# Fitting a helical minibinder to an ovostatin-like protein

The site on this ovostatin-like protein from Archelosauria posed a problem of mixed chemistry. Methionines, leucines and tyrosines lay among charged side chains and polar loops, so a binder had to cover greasy surface while accommodating the charges and hydrogen-bonding groups beside it. All structures and outcomes here were computed by a prediction model, and none was measured in a laboratory.

Target sequence: TTLRYNILLPNKTSGFSLSVQTANASCADSFRAKFDIILSTSYAGKRNISNMAIIDVKMLSGFVPVSSSLQKLREDQKVMLVETKQNHILFYLESVSRKTISFSFSVEQDLPVSNIKPASVLIYDYYETDEHAVAEYKSLCNEAAPESIE

The starting binder, a 78-residue chain with three helices: RSEEELQAELEELEEEMLQAMRAYHVRENGGRPGTPRQRRRFIRRERRRARRHLRGSSREIQIGFVRIMIRSLRRRLQ

In silico complex, binder last:
């Protein structure tokens, strides 16, 4: 028995493409870490467009969203709805098409936490839940301290 | 917007949501409406899923969610 060629593995297209980038860091002290999260997504599933899509961003430990940046997304109509729920931010999209959409918001650290692990971002179709994608992001400020601990 | 106004808006949207869910069920059921029992079971399941998702959400979020759901389902039926 041999499973040596890619055609034996299902094409793991999730129905979405999801990219998470971080930018514009301010990394003074741990209480002042701040950076932007840039989310980009497109639908690549079997229909022309998705059903309602939800982007679920888990917050890094010790980080919260900057409220004004979320408000700007609402005012600019970049997303249909934004909800902050425990340590998650939920962005609601009426649909996602083949065209890539992108938007960003800011996060800031309000608690000193060491060894902050990456956090996940998930997009999924509300009705076709096997259509989903996962990505991770991490603090831009984890790498602001170049010194080796000896 | 008062809590009473938000509640009234949500109640109006609930009927519209149920109509959209029925249409979605028919499409997913191969164009057939199914039995009344099958339809009631589908609606109950979908309402339960929505309520579970919206647990702890404000009335404004609940209203926004229902509006998005209705628009999304209607777009797919076109």
């Amino acid at each position: 028995t041999t499973l040596r060629y890619n055609i034996l593995l299902p094409n793991k297209t999730s129905g979405f493409s999801l990219s998470v980038q971080t930018a514009n860091a301010s990394c003074a002290d741990s209480f002042r870490a701040k950076f932007d999260i840039i989310l980009s997504t497109s639908y690549a599933g079997k229909r022309n467009i998705s059903n309602m899509a939800i982007i679920d961003v888990k917050m890094l430990s010790g980080f919260v969203p900057v409220s004004s940046s979320l408000q700007k997304l609402r005012e600019d109509q970049k997303v249909m709805l934004v909800e902050t729920k425990q340590n998650h931010i939920l962005f609601y999209l009426e649909s996602v098409s083949r065209k890539t959409i992108s938007f960003s918001f800011s996060v800031e650290q309000d608690l000193p936490v060491s060894n902050i692990k990456p956090a996940s971002v998930l997009i999924y179709d509300y009705y076709e839940t096997d259509e989903h994608a996962v990505a991770e992001y991490k603090s831009l400020c984890n790498e602001a301290a170049p010194e080796s601990i000896e | 917007r008062s809590e009473e106004e938000l509640q009234a808006e949500l109640e109006e949207l609930e009927e519209e949501m149920l109509q959209a869910m029925r249409a979605y069920h028919v499409r997913e059921n191969g164009g057939r409406p199914g039995t009344p029992r099958q339809r009631r079971r589908f609606i109950r399941r979908e309402r339960r899923r929505a309520r579970r998702h919206l647990r702890g959400s404000s009335r404004e979020i609940q209203i926004g969610f229902v509006r998005i759901m209705i628009r999304s389902l209607r777009r797919r039926l076109q």

Each candidate was built from, and compared with, the best design so far, called the template.

## Isoleucine 68 to valine and serine 72 to glutamine

This pair of third-helix mutations was inferior by the score. Binder Val68 kept target Met52 and Met80 but lost Leu81, Tyr92 and Glu94. Binder Gln72 lay against target Asn51 and Met52, giving up serine's hydrogen bond to the Met52 backbone. Either loss could have been responsible.

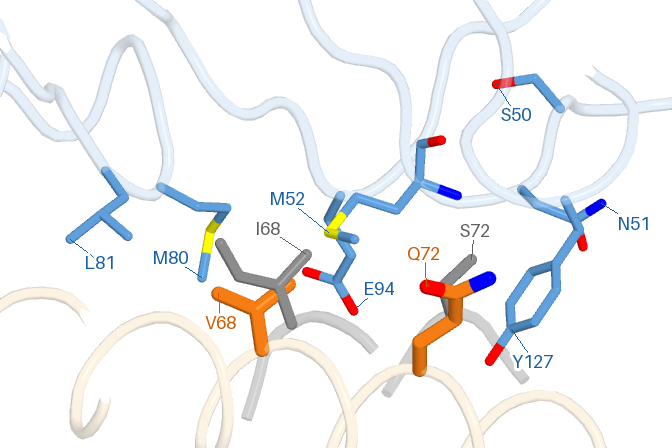
Isoleucine 68 to valine and serine 72 to glutamine near target Asn51, Met52 and Met80, with old side chains gray, new ones orange and target residues blue. These views use one predicted model apiece and draw its polar contacts as dashes; the description keeps to bonds found in a majority of the models.

## Glycine 64 to leucine

Leucine at binder position 64 proved inferior by the score. It rested on target Leu81, which glycine had only grazed. The added contact did not explain the decline, though crowding was one possibility.

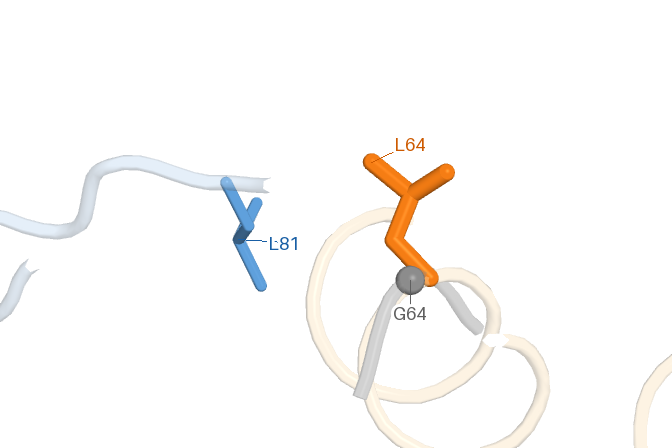
Glycine 64 to leucine beside target Leu81.

## Phenylalanine 65 to arginine

The arginine candidate was far inferior by the score. Binder Phe65 had sat against target Met52, Tyr92 and Tyr126, and with arginine the complex could not be modelled reliably. A charge was probably poorly tolerated in that hydrophobic patch.

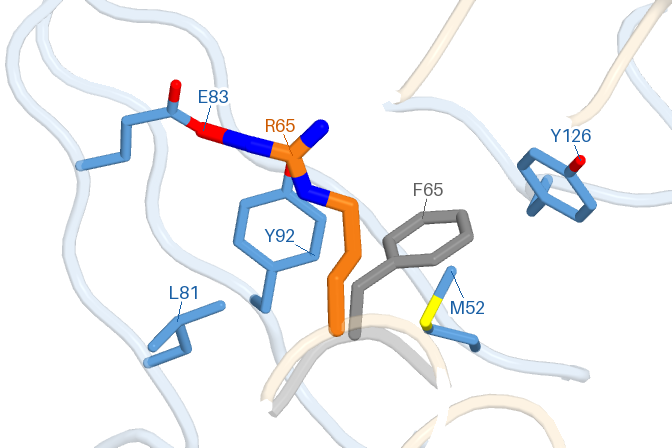
Phenylalanine 65 to arginine near target Met52, Tyr92 and Tyr126.

## Phenylalanine 65 to methionine

Methionine here was also far inferior by the score. It kept target Tyr92 but traded Met52 and Tyr126 for Leu81 and Glu83. Hydrophobicity alone seemed insufficient, suggesting that the shape of the ring mattered.

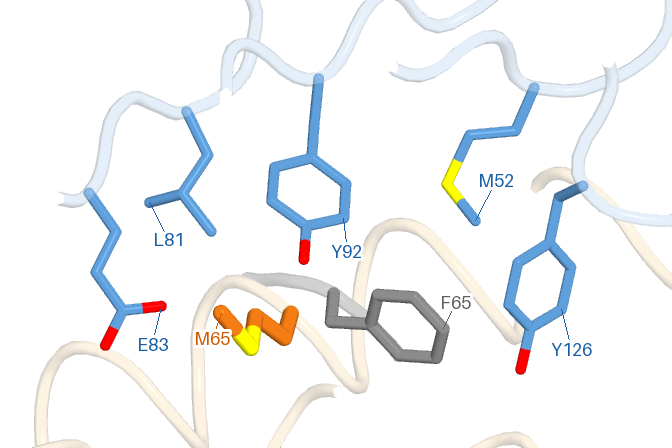
Phenylalanine 65 to methionine near target Leu81, Glu83 and Tyr92.

## Glutamate 46 to phenylalanine and methionine 69 to valine

Together, these mutations left the score about level. Binder Phe46, in the second helix, leaned on target Tyr127, which glutamate had only brushed. Binder Val69, like the methionine before it, made only marginal contact. Neither was kept.

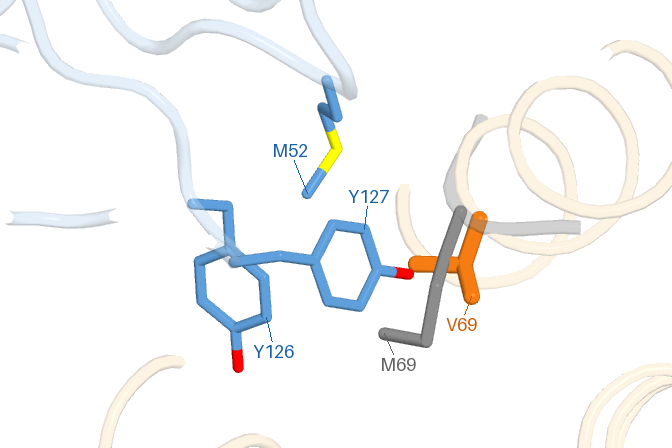
Methionine 69 to valine near target Met52, Tyr126 and Tyr127.

## Isoleucine 68 to leucine

The score hardly moved with leucine at binder position 68. It held target Met52, Met80 and Glu94 while releasing Leu81 and Tyr92, so those last two contacts appeared dispensable for this residue.

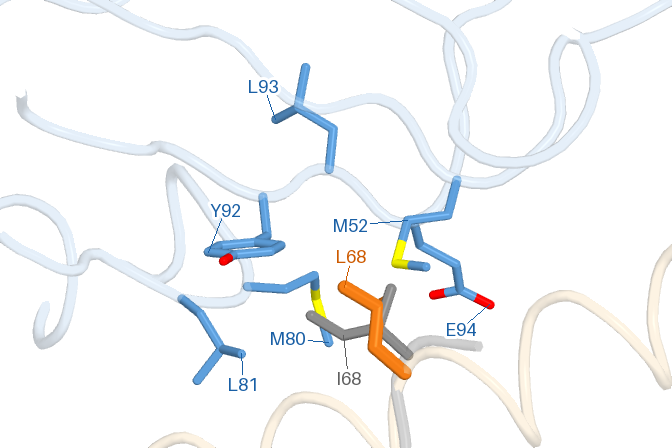
Isoleucine 68 to leucine near target Met52, Met80 and Glu94.

## Arginine 22 to tryptophan

Tryptophan at binder position 22 was superior by the score and entered the template. Neither side chain at this first-helix position touched the target consistently, so direct contact could not explain the gain. Elsewhere, binder Met69 settled against target Met52 and Tyr126, and binder Arg76 bonded to the target Ile49 backbone, while some other contacts lapsed. The effect may have been an indirect shift of the helices.

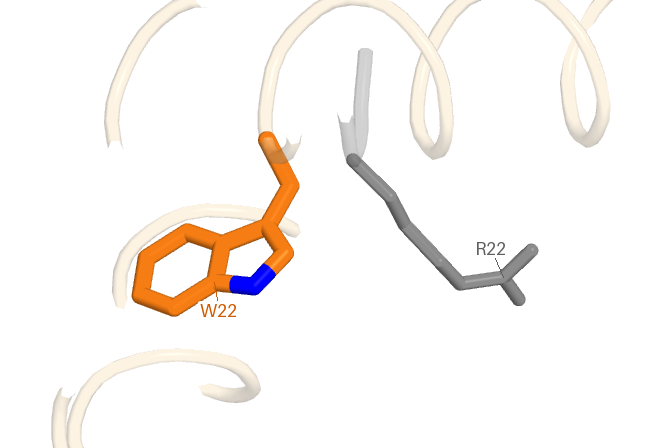
Arginine 22 to tryptophan, with no target residue close enough to draw.

## Arginine 76 to glutamine

The glutamine candidate was superior by the score and became the template. Binder Arg76, late in the third helix, had held its positive charge close to target Arg47. Neutral Gln76 kept the hydrogen bonds to target Asn51 and the Ile49 backbone and added one to the Ser50 backbone. Binder Tyr24 also bonded to target Asn51. Relief of repulsion, with an amide suited to this polar loop, was the likely benefit.

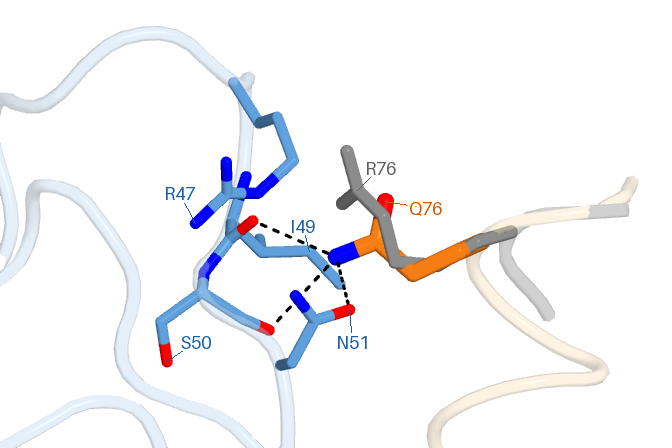
Arginine 76 to glutamine beside target Arg47, Ile49, Ser50 and Asn51.

## Serine 72 to leucine

Leucine at binder position 72 came out inferior by the score. It touched target Met52 and Glu94 but could not replace serine's hydrogen bonds to their backbones, and binder Tyr24 lost its hold on the target. As with glutamine earlier, a larger residue seemed ill suited to a place where a small hydroxyl reached the main chain.

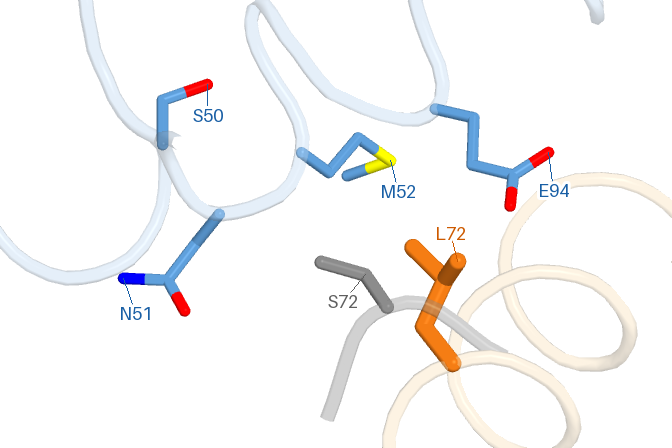
Serine 72 to leucine near target Met52 and Glu94.

## Histidine 53 to phenylalanine

This second-helix mutation was about even with the template by the score. Binder Phe53 exchanged histidine's hydrogen bond to target Tyr92 for packing against Ile54 and Tyr92, perhaps an equal trade. The contact with target Tyr126 and the main-chain bond to Lys85 survived.

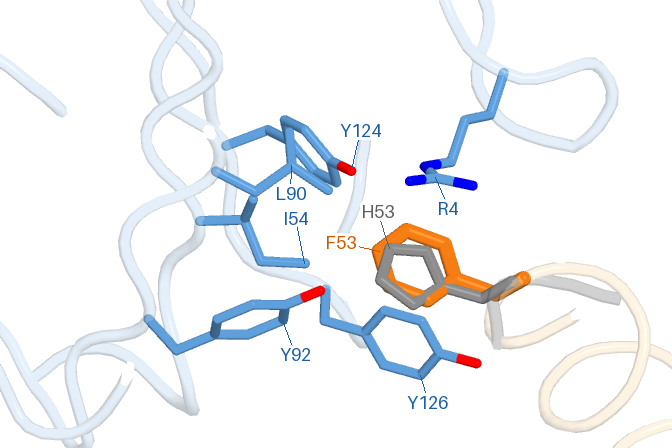
Histidine 53 to phenylalanine near target Ile54, Tyr92 and Tyr126.

## Isoleucine 68 to valine

On its own, valine at binder position 68 made little difference to the score. It retained isoleucine's contacts with target Met52, Met80, Leu81 and Glu94, although binder Glu60 lost its salt bridge to target Arg74. This pointed to Gln72 as the earlier pair's liability, with the caveat that the template had since changed.

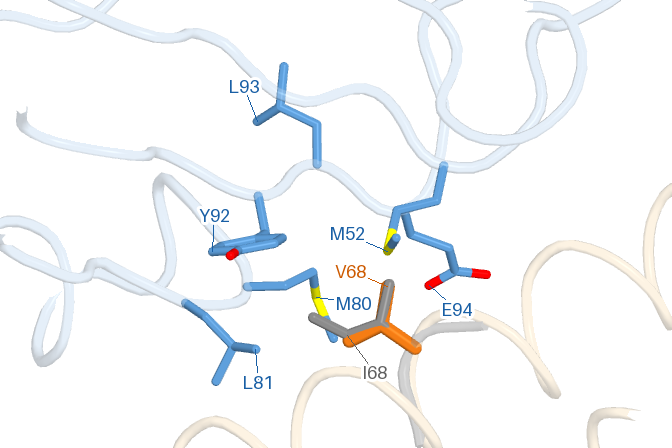
Isoleucine 68 to valine near target Met52, Met80, Leu81 and Glu94.

## Alanine 20 to leucine

Leucine at binder position 20 roughly tied the template by the score. Neither residue at this first-helix position engaged the target steadily, and binder His53 slipped off target Tyr126 at no evident cost.

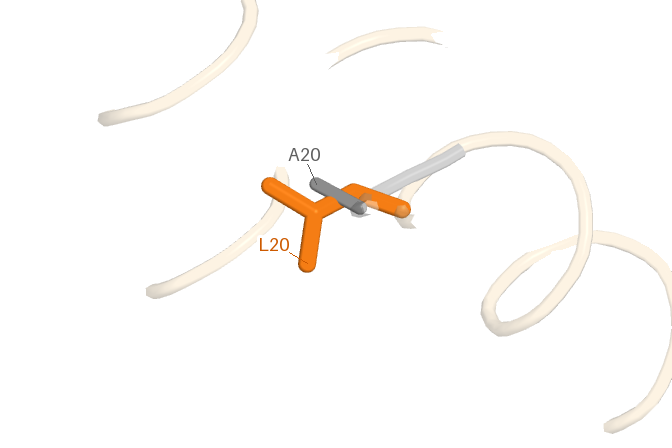
Alanine 20 to leucine, with no target residue within drawing range.

## Glutamate 60 to glutamine and phenylalanine 65 to tryptophan

By the score, this double mutation was inferior. Binder Gln60 gave up the salt bridge to target Arg74, while binder Trp65 touched the same Met52, Tyr92 and Tyr126 as phenylalanine. Because that bridge had already lapsed once without penalty, the bulkier ring was the likelier cause, but the mutations were not tested separately.

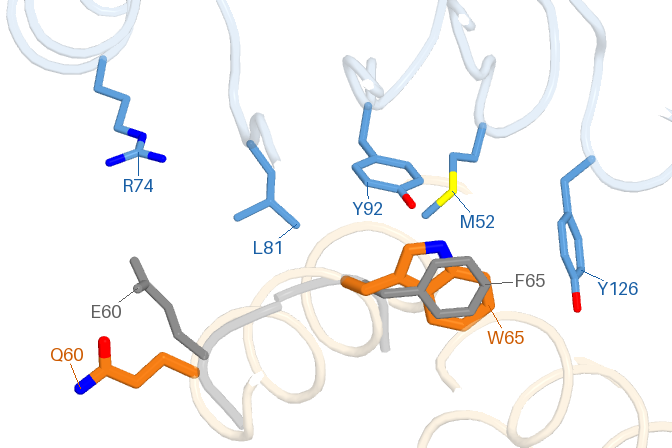
Glutamate 60 to glutamine and phenylalanine 65 to tryptophan near target Arg74, Met52, Tyr92 and Tyr126.

## Arginine 71 to leucine

The score was essentially unchanged with leucine at binder position 71. It still lay against target Glu94 but lacked arginine's salt bridge, which apparently contributed little.

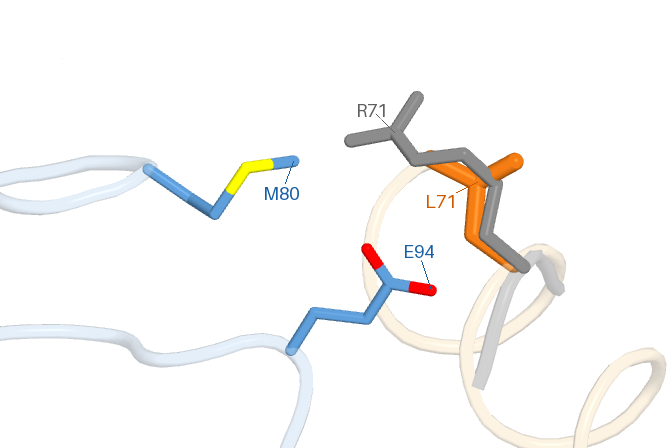
Arginine 71 to leucine near target Met80 and Glu94.

## Arginine 71 to glutamate

Reversing the charge at binder position 71 also left the score about level. Glutamate stayed against target Glu94 despite their like charges. Exposure to water may have softened both attraction and repulsion here.

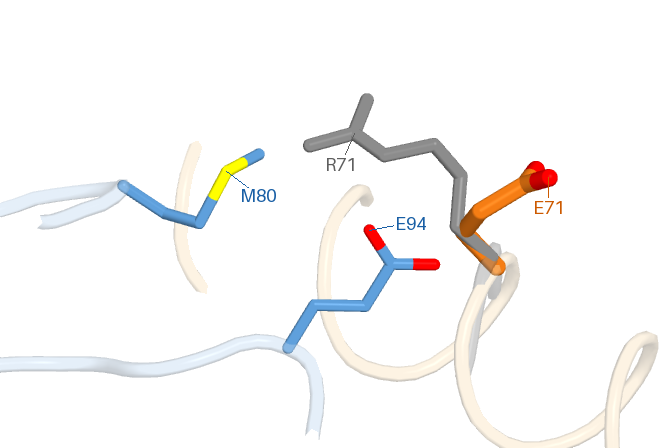
Arginine 71 to glutamate near target Met80 and Glu94.

## Glutamine 7 to glutamate

This first-helix mutation had no clear effect on the score. Binder residue 7 made no lasting target contact in either form, and the bridge from binder Glu60 to target Arg74 again disappeared without apparent harm.

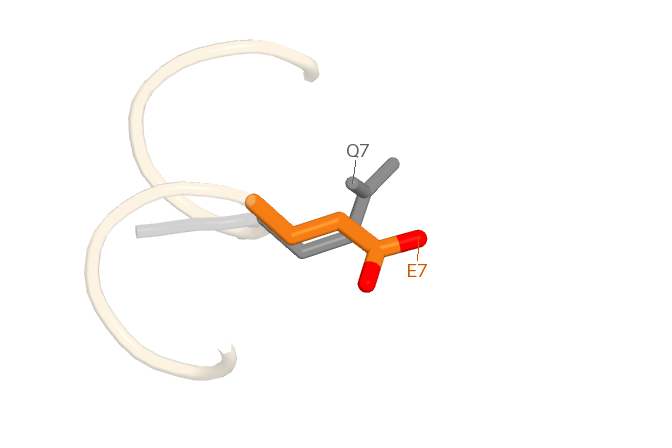
Glutamine 7 to glutamate, with no target residue near enough to show.

## Tyrosine 24 to phenylalanine and methionine 69 to phenylalanine

The candidate with both phenylalanines was superior by the score and became the template. Binder Phe24, in the first helix, lost the hydroxyl's bond to target Asn51 but packed against Arg47, Asn51 and Tyr127. Binder Phe69 kept target Met52 and Tyr126 and added Tyr127, while binder Glu28 formed a salt bridge with target Arg47. Fuller aromatic coverage of Tyr127 plausibly helped, though neither mutation could be credited alone.

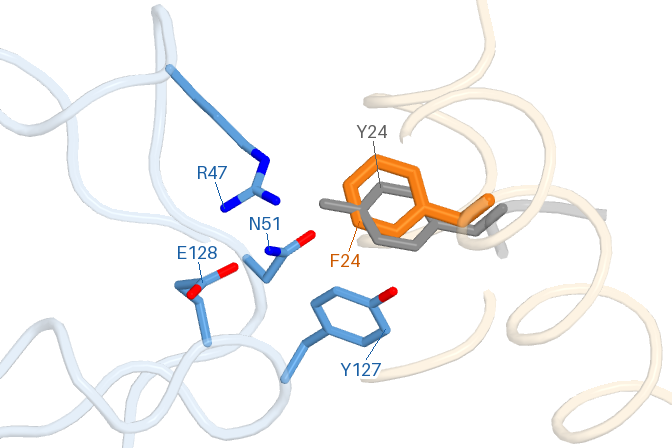
Tyrosine 24 to phenylalanine near target Arg47, Asn51 and Tyr127.

## Glutamine 76 to asparagine

Asparagine at binder position 76 was comparable by the score, so glutamine stayed. The shorter amide kept the hydrogen bonds to target Asn51 and the Ser50 backbone, and touched Ile49 instead of bonding to it. Either neutral amide appeared to suit the loop.

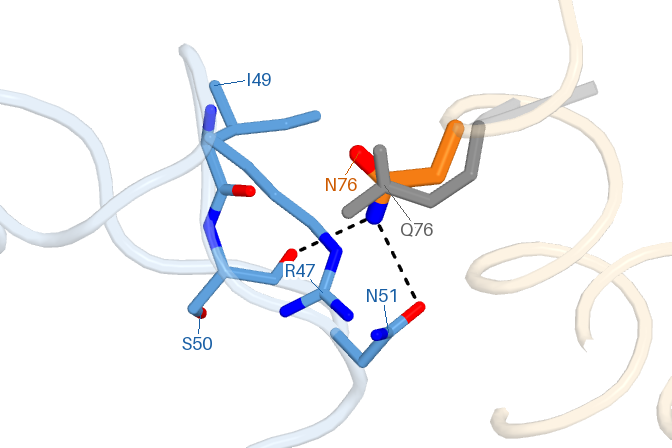
Glutamine 76 to asparagine beside target Ile49, Ser50 and Asn51.

## The resulting design

The best design carried arginine 22 to tryptophan, tyrosine 24 to phenylalanine, methionine 69 to phenylalanine and arginine 76 to glutamine. It was far superior to the start by the score, and its interface was predicted with confidence.

Final sequence: RSEEELQAELEELEEEMLQAMWAFHVRENGGRPGTPRQRRRFIRRERRRARRHLRGSSREIQIGFVRIFIRSLRRQLQ

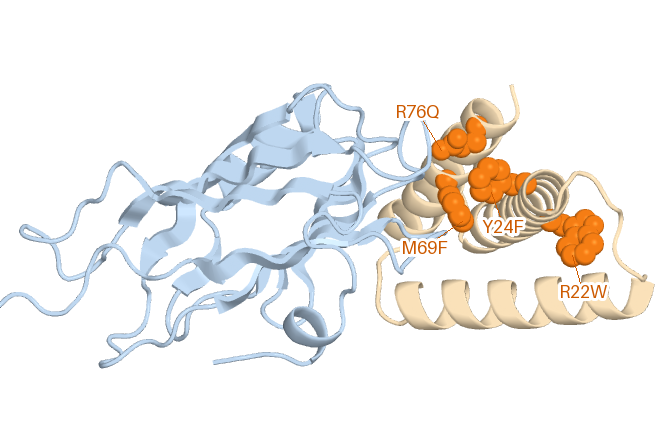
The final complex, with the target pale blue, the binder pale orange and side chains that differ from the start as orange spheres.

## What the target wanted from a binder

The predictions favored a hydrophobic center built on binder Phe65, against target Met52, Tyr92 and Tyr126, with isoleucine, leucine or valine at binder position 68 over target Met52 and Met80. Binder Phe24 and Phe69 were favored as a pair around target Tyr127, and Trp22 helped for reasons that remained unclear.

At the polar edge, the predictions favored a small hydrogen-bonding serine at binder position 72 and a neutral amide at 76, facing the target loop from Arg47 to Met52. Binder position 53 accepted either ring tried, and the salt bridges from binder positions 60 and 71 appeared optional.

The choices to avoid in the binder, on these predictions, were arginine or methionine at 65, leucine at 64 or 72, and a positive charge at 76 beside target Arg47. Tryptophan at 65 and glutamine at 72 were also suspect, though each was seen only alongside another mutation.